Client: The target is a bacterial RNase H type-1 domain-containing protein: MKLKVYTDGGSRGNPGSAGLGVFITDEFGKSLEKRYKSLGIKTNNEAEYLGAFYGIKRAIELGATELDLFMDSNLVINQLSGNWKIKKDELKTLNQDILKLISDNSLKISFNWIEREKNKEADRLSNIAMDEN

The starting minibinder is: SPSPSPPPPSSPAGRRRRRAFRRRMRRVTREIRRYALSLALEGVSRETFMQEVFVFAEEYDDVFTSRETEDLVPVLLEAYALLSSDRQ

Folding the sequences together gives this model.
């Protein structure tokens, strides 16, 4: 089963009150799941990475064997793709956690940057999570 | 163990904290802009410009977010294009 996964993460301040949003559709755009989670105090980049992790995990739990991941963070998308180096140890650990999740489940995945305006539902969900901290 | 709660934003101490954060943010933004300008003057590719600016900003992850970098980059790319055009 192929799914599309949209994620966003953010914080109020940096570090600050953080949250993630996950929006999952089938390959035709039909909504399957909308989820948010409050993260406590995190950096924005940590929240973005945690959003990707939970989004991928939820897609696997829904039965995905293939997915397209969409985020409005150039840094995270390009670091997950292996295109850009990672300087911060906390981000290296989160990156490796995601790569292990992908490998352990033999998941076929693509990493796609999108404009913030095309990531509205994940953004909305992450804002709810930030405010509910 | 618990530490003291940060002062309310409207208190004198809270206002001092917000001013200090804003000053640091402005300084970090200037450093990123200076680096981005140096890359533009060197004539690096758009792809190299993107990688170098985003990865440089990662060093300030405790203050400056990737979201702020995402907002800044279109402005810098526009300026970069203007500098390249004006050198003819």
């Amino acid at each position: 089963m192929k799914l599309k996964v949209y994620t966003d993460g953010g914080s109020r301040g940096n570090p600050g009150s953080a949250g993630l949003g996950v929006f999952i559709t089938d390959e035709f755009g039909k909504s399957l799941e909308k989820r948010y989670k409050s993260l406590g105090i995190k950096t924005n980049n940590e929240a973005e990475y945690l959003g990707a992790f939970y989004g991928i995990k939820r897609a696997i739990e829904l039965g995905a064997t293939e997915l397209d991941l969409f985020m409005d963070s150039n840094l995270v998308i390009n670091q997950l793709s292996g295109n850009w180096k990672i300087k911060k140890d906390e981000l290296k650990t989160l990156n490796q956690d995601i790569l292990k999740l992908i490998s352990d489940n033999s998941l076929k995945i693509s990493f796609n940057w999108i404009e913030r305006e095309k990531n509205k539902e994940a953004d909305r969900l992450s804002n709810i999570a930030m405010d509910e901290n | 163990s618990p530490s003291p709660s940060p002062p309310p934003p409207s208190s004198p101490a809270g206002r001092r904290r917000r001013r200090a954060f804003r000053r640091r943010m402005r300084r970090v933004t200037r450093e990123i802009r200076r680096y981005a300008l140096s890359l533009a003057l060197e004539g690096v590719s758009r792809e190299t410009f993107m990688q170098e600016v985003f990865v440089f900003a990662e060093e300030y992850d405790d203050v400056f977010t990737s979201r702020e970098t995402e907002d800044l980059v279109p402005v810098l790319l526009e300026a970069y294009a203007l500098l390249s055009s004006d050198r003819q």

Consultant: Every structure and outcome here is predicted rather than measured.

Client: Take binder mutations D62→E + E70→L + D71→L. D62 grazes target N14 and P15, E70 hydrogen-bonds to target N74, and D71 salt-bridges target R116.

Consultant: That design ranks far worse than the start, with no reliable pose. Leucine cannot make those polar interactions, which may contribute.

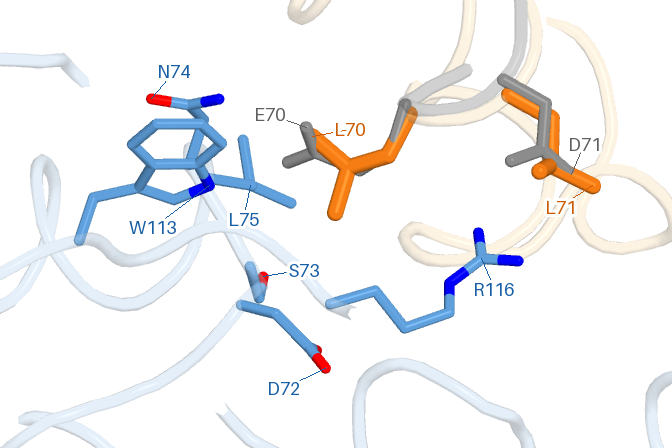
E70→L + D71→L overlaid on the earlier pose near target N74 and R116, with old side chains gray, new ones orange and target residues blue. Only one of the repeated predictions is pictured each time, with dashes for its possible hydrogen bonds; the discussion ignores those that don't recur across predictions.

Client: What about E59→Q + T65→A + S85→G? E59 salt-bridges target K87, loop residue T65 rests against target N14 and N44, and S85 has no steady contact.

Consultant: The ranking is about level, so the start remains the current lead. Q59 only brushes target K87 and K88, while A65 still meets target N44. The salt bridge seems dispensable.

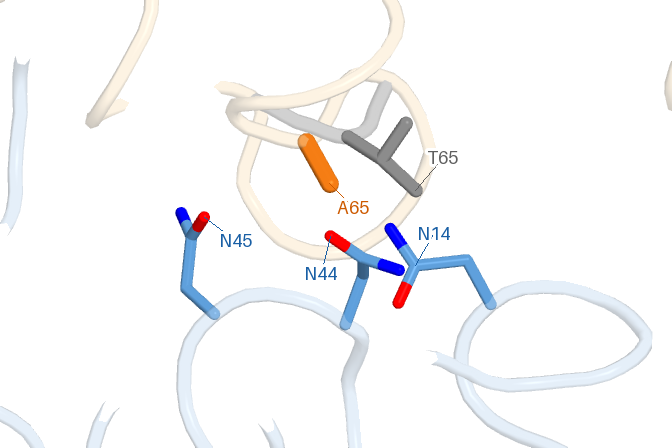
T65→A beside target N14, N44 and N45.

Client: And E58→F + F64→M + D71→A? E58, in helix 2, hydrogen-bonds to target Q79 and the K87 and K88 backbone. F64 grazes target N14, and D71 pairs with target R116.

Consultant: Far worse, with no dependable placement. Phenylalanine may crowd position 58, though the mutations cannot be separated.

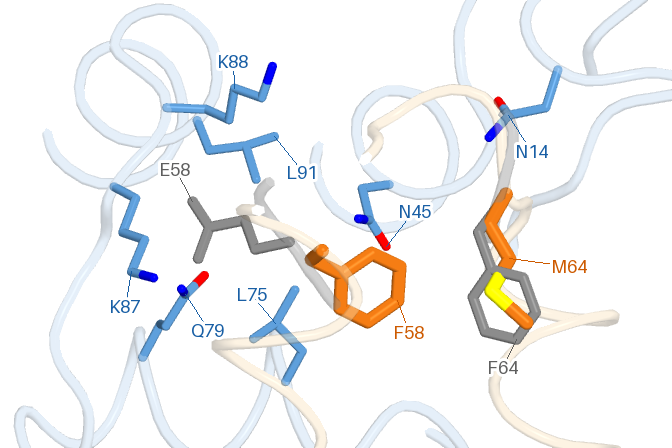
E58→F + F64→M overlaid on the earlier pose near target N14, Q79 and K87.

Client: How does Q51→W + S66→N + D71→Y fare? The old residues respectively touch target W84, hydrogen-bond to target N44 and N45, and pair with target R116.

Consultant: It ranks worse. The binder sits differently: W51 touches target W84, but N66 and Y71 lack steady contacts. Losing polar anchors on helix 3 may explain the shift.

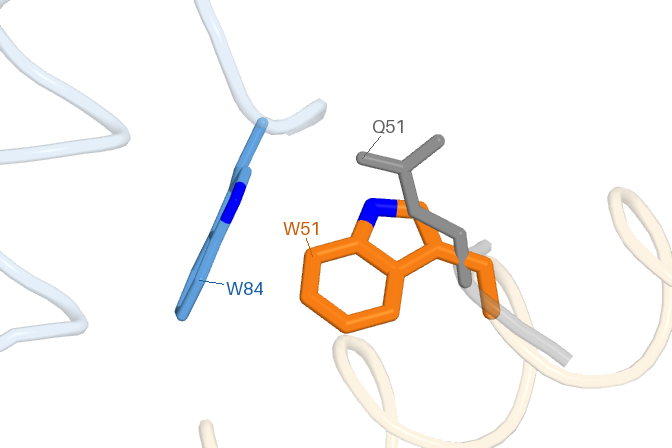
Q51→W beside target W84, with the old binder overlaid on the new pose.

Client: Consider V55→I + E58→L + D62→E. V55 lies against target K85 and K87, E58 bonds to target Q79, and D62 skims target P15.

Consultant: This ranks far worse, and its pose is uncertain. Bulkier hydrophobic groups may fit poorly beside the target's lysine-rich loop.

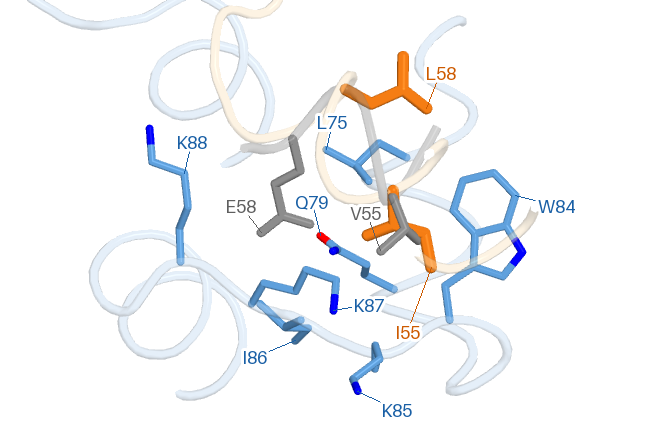
V55→I + E58→L near target L75, K85 and K87.

Client: What of E58→D + D61→K + S66→V? Besides E58's bonds, this involves D61's hydrogen bonds to target N14 and N45, and S66's to target N44 and N45.

Consultant: It comes out far worse, without a credible pose. The target's asparagines probably favor the original hydrogen-bonding partners.

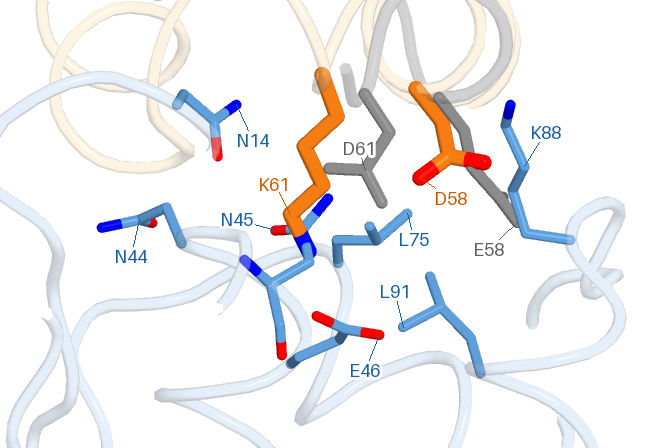
E58→D + D61→K overlaid on the earlier pose near target N14, N45 and K88.

Client: And E42→P + F56→Y + E78→R? F56 grazes target K87; the others have no steady contact.

Consultant: The design ranks far worse and cannot be placed reliably. Contacts don't explain it, though proline might disturb helix 1.

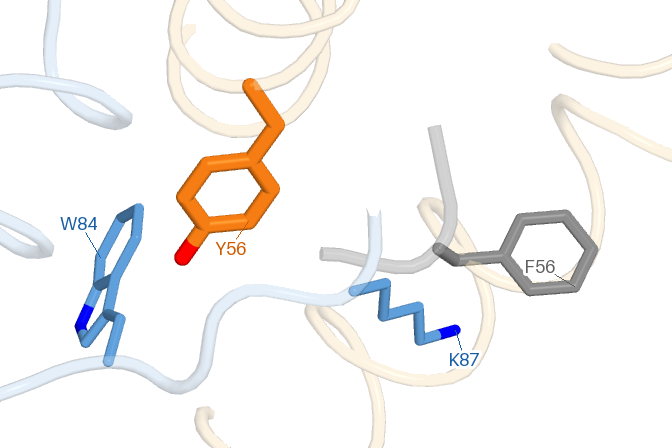
F56→Y overlaid on the earlier pose near target W84 and K87.

Client: How about Q51→E + E58→A + F64→I? Q51 touches target W84, E58 bonds to target Q79 and the lysine-rich loop, and F64 skims target N14.

Consultant: It ranks far better and becomes the current lead. E51 keeps target W84 and adds a hydrogen bond to target K85's backbone. A58 nestles against target L75, while I64 still grazes target N14. A small residue at 58 may seat helix 2 better, but no mutation earns the credit alone.

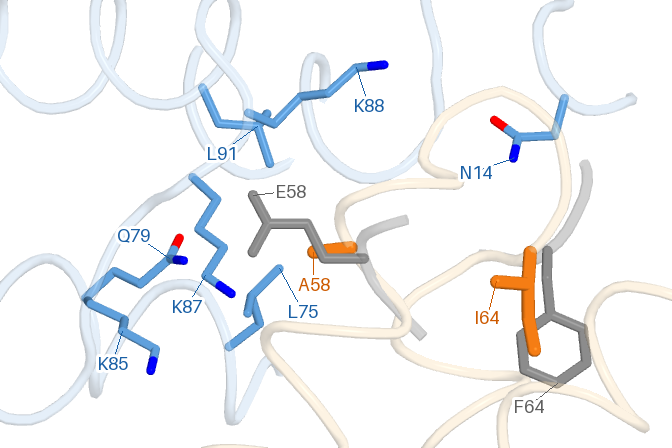
E58→A + F64→I near target N14, L75 and Q79.

Client: From there, E51→Y + E52→K + I64→T? E51 bonds to target K85's backbone, E52 salt-bridges that lysine, and I64 brushes target N14.

Consultant: Far worse than the current lead, with no trustworthy pose. Removing both acids and adding a lysine plausibly repels target K85.

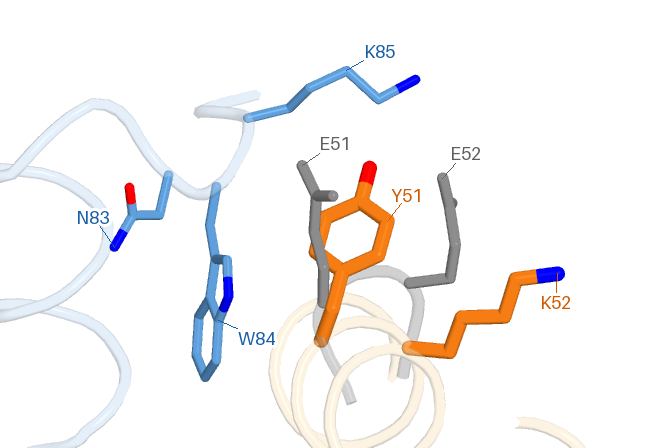
E51→Y + E52→K beside target N83, W84 and K85.

Client: What about E51→I + A58→P + R67→E? E51 meets target W84 and K85, A58 touches target L75, and R67, in helix 3, salt-bridges target D8 and D72.

Consultant: That ranks far worse, its placement unresolved. Glutamate would face target acids, and proline may distort helix 2.

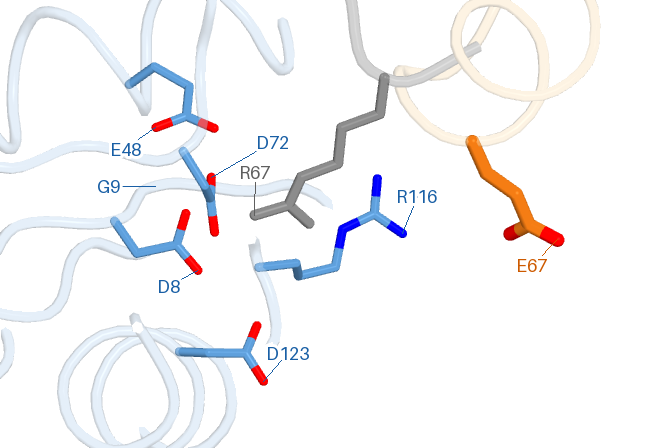
R67→E overlaid on the earlier pose near target D8, D72 and D123.

Client: And A58→Y + D61→T + D62→S? A58 touches target L75, D61 hydrogen-bonds to target N14, T43 and N45, and D62 rests on target P15.

Consultant: It ranks far worse, and no clear pose emerges. Tyrosine may be too large, and threonine may not reproduce aspartate's bonds.

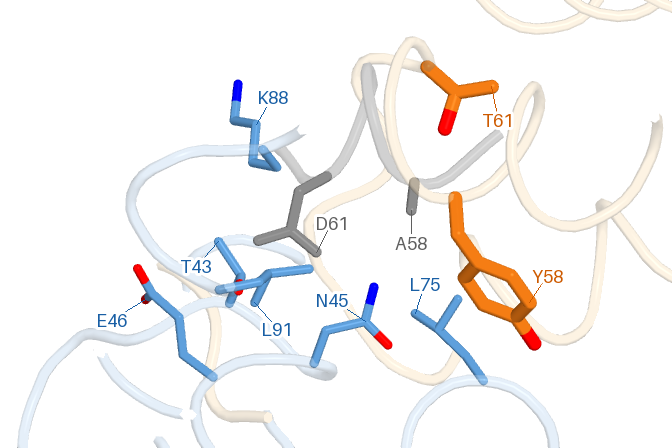
A58→Y + D61→T overlaid on the earlier pose near target T43, N45 and L75.

Client: Consider F54→L + I64→R + R67→Y. F54 sits against target N74, L75 and W84, I64 skims target N14, and R67 pairs with target D8 and D72.

Consultant: The ranking is far worse, with no dependable pose. Losing F54's aromatic packing or R67's charge could be responsible.

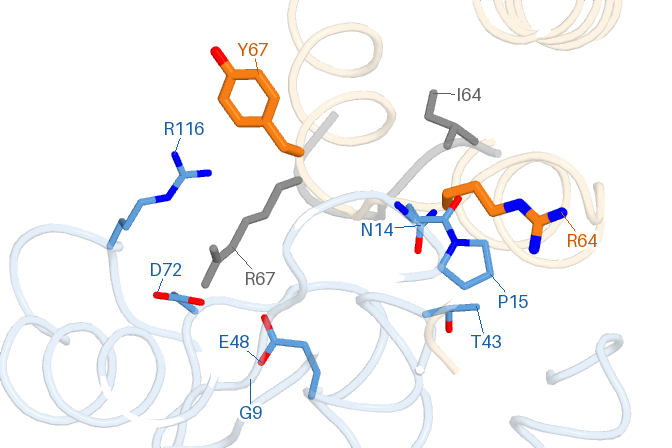
I64→R + R67→Y overlaid on the earlier pose near target N14, E48 and D72.

Client: What of E51→F + E59→D + D62→F? These respectively contact target W84 and K85, target K87, and target P15.

Consultant: This design ranks far worse. F51 keeps target W84 but loses the backbone bond, and binder E52 loses its bridge to target K85. D59 salt-bridges target K87, and F62 meets target T43, apparently without making up for those losses.

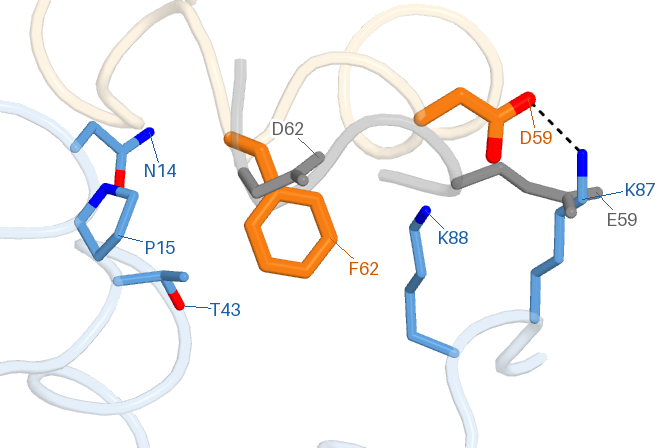
E59→D + D62→F near target P15, T43 and K87.

Client: How about S1→N + F21→Q + P74→A? F21, in helix 1, grazes target N14; the others lack steady contacts.

Consultant: It ranks better, becoming the current lead. None of the new residues touches the target steadily, but binder M50 regains target W84, and the backbones of binder I64 and S66 bond to target N14 and N44. Some other contacts drop away. The benefit looks indirect, perhaps from removing a proline from helix 3.

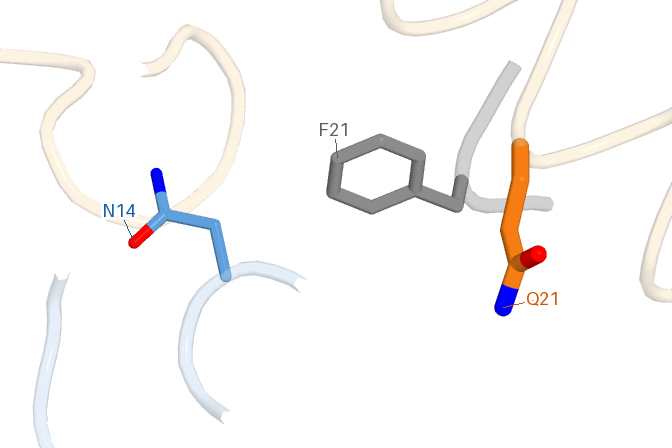
F21→Q near target N14.

Client: From that design, D61→A + V63→P + E70→F? D61 bonds to target N14, T43 and N45, V63 brushes target N14, and E70 bonds to target N74.

Consultant: Far worse, with no reliable placement. Alanine and phenylalanine offer no side-chain hydrogen bonds, and proline may reshape the loop.

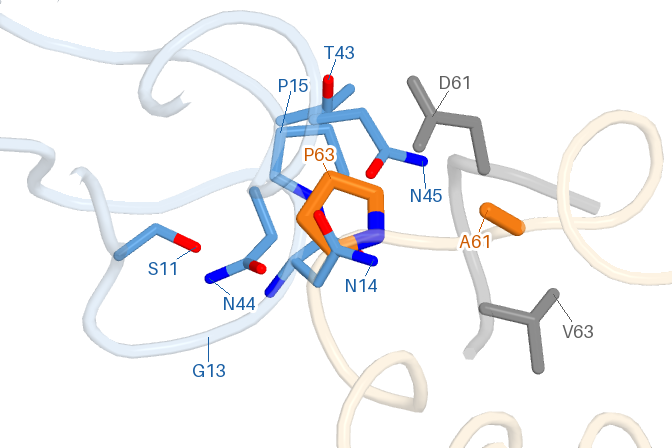
D61→A + V63→P overlaid on the earlier pose near target N14, T43 and N45.

Client: And M50→V + E52→K + E59→L? M50 touches target W84, E52 salt-bridges target K85, and E59 lies against target K87.

Consultant: That one ranks worse. V50 and L59 keep their partners, but K52 has none, and binder E51, R67 and D71 lose polar contacts. Charge reversal beside target K85 is a plausible cause.

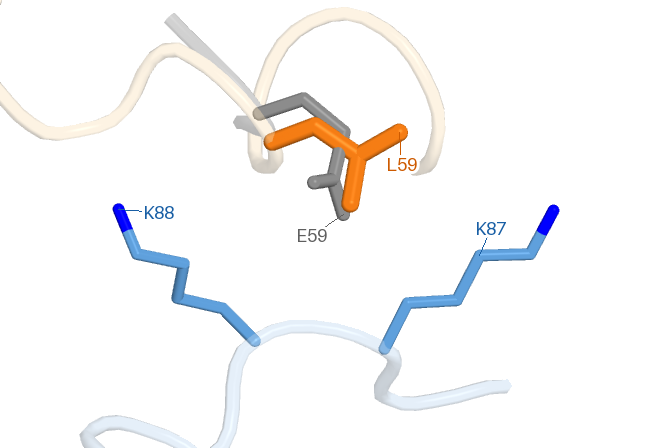
E59→L beside target K87 and K88.

Client: Which design is best overall?

Consultant: The one carrying S1→N + F21→Q + Q51→E + E58→A + F64→I + P74→A, which ranks far better than the start and has a confidently predicted interface: NPSPSPPPPSSPAGRRRRRAQRRRMRRVTREIRRYALSLALEGVSRETFMEEVFVFAAEYDDVITSRETEDLVAVLLEAYALLSSDRQ

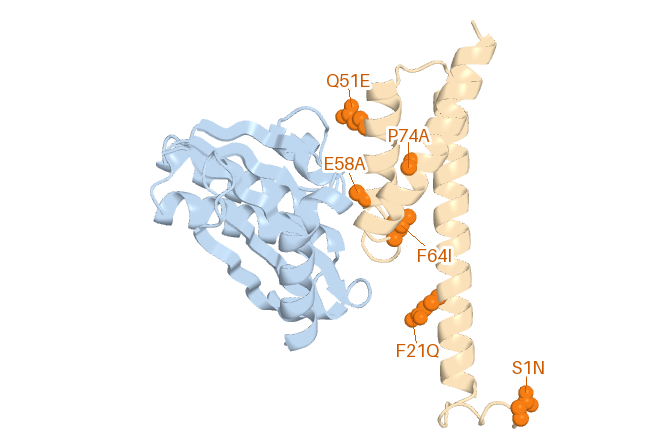
The final complex, with target pale blue, binder pale orange and side chains differing from the start as orange spheres.

Client: What does this target want from a binder?

Consultant: On helix 2, the predictions favor hydrophobic M50 and aromatic F54 against target W84, small A58 against target L75, and acidic E51 and E52 beside target K85. In the following loop, they favor D61 hydrogen-bonding to target T43 and N45, with nearby backbone reaching target N14 and N44. On helix 3, they favor E70 at target N74, positive R67 near the target's aspartates, and D71 opposite target R116.

Because the mutations come in groups, each preference is an inference. The predictions argue against bulk at binder position 58, lysine at 52, losing the positive charge at 67, introducing helical prolines, and replacing the polar anchors at 51, 61, 70 and 71 with hydrophobic side chains.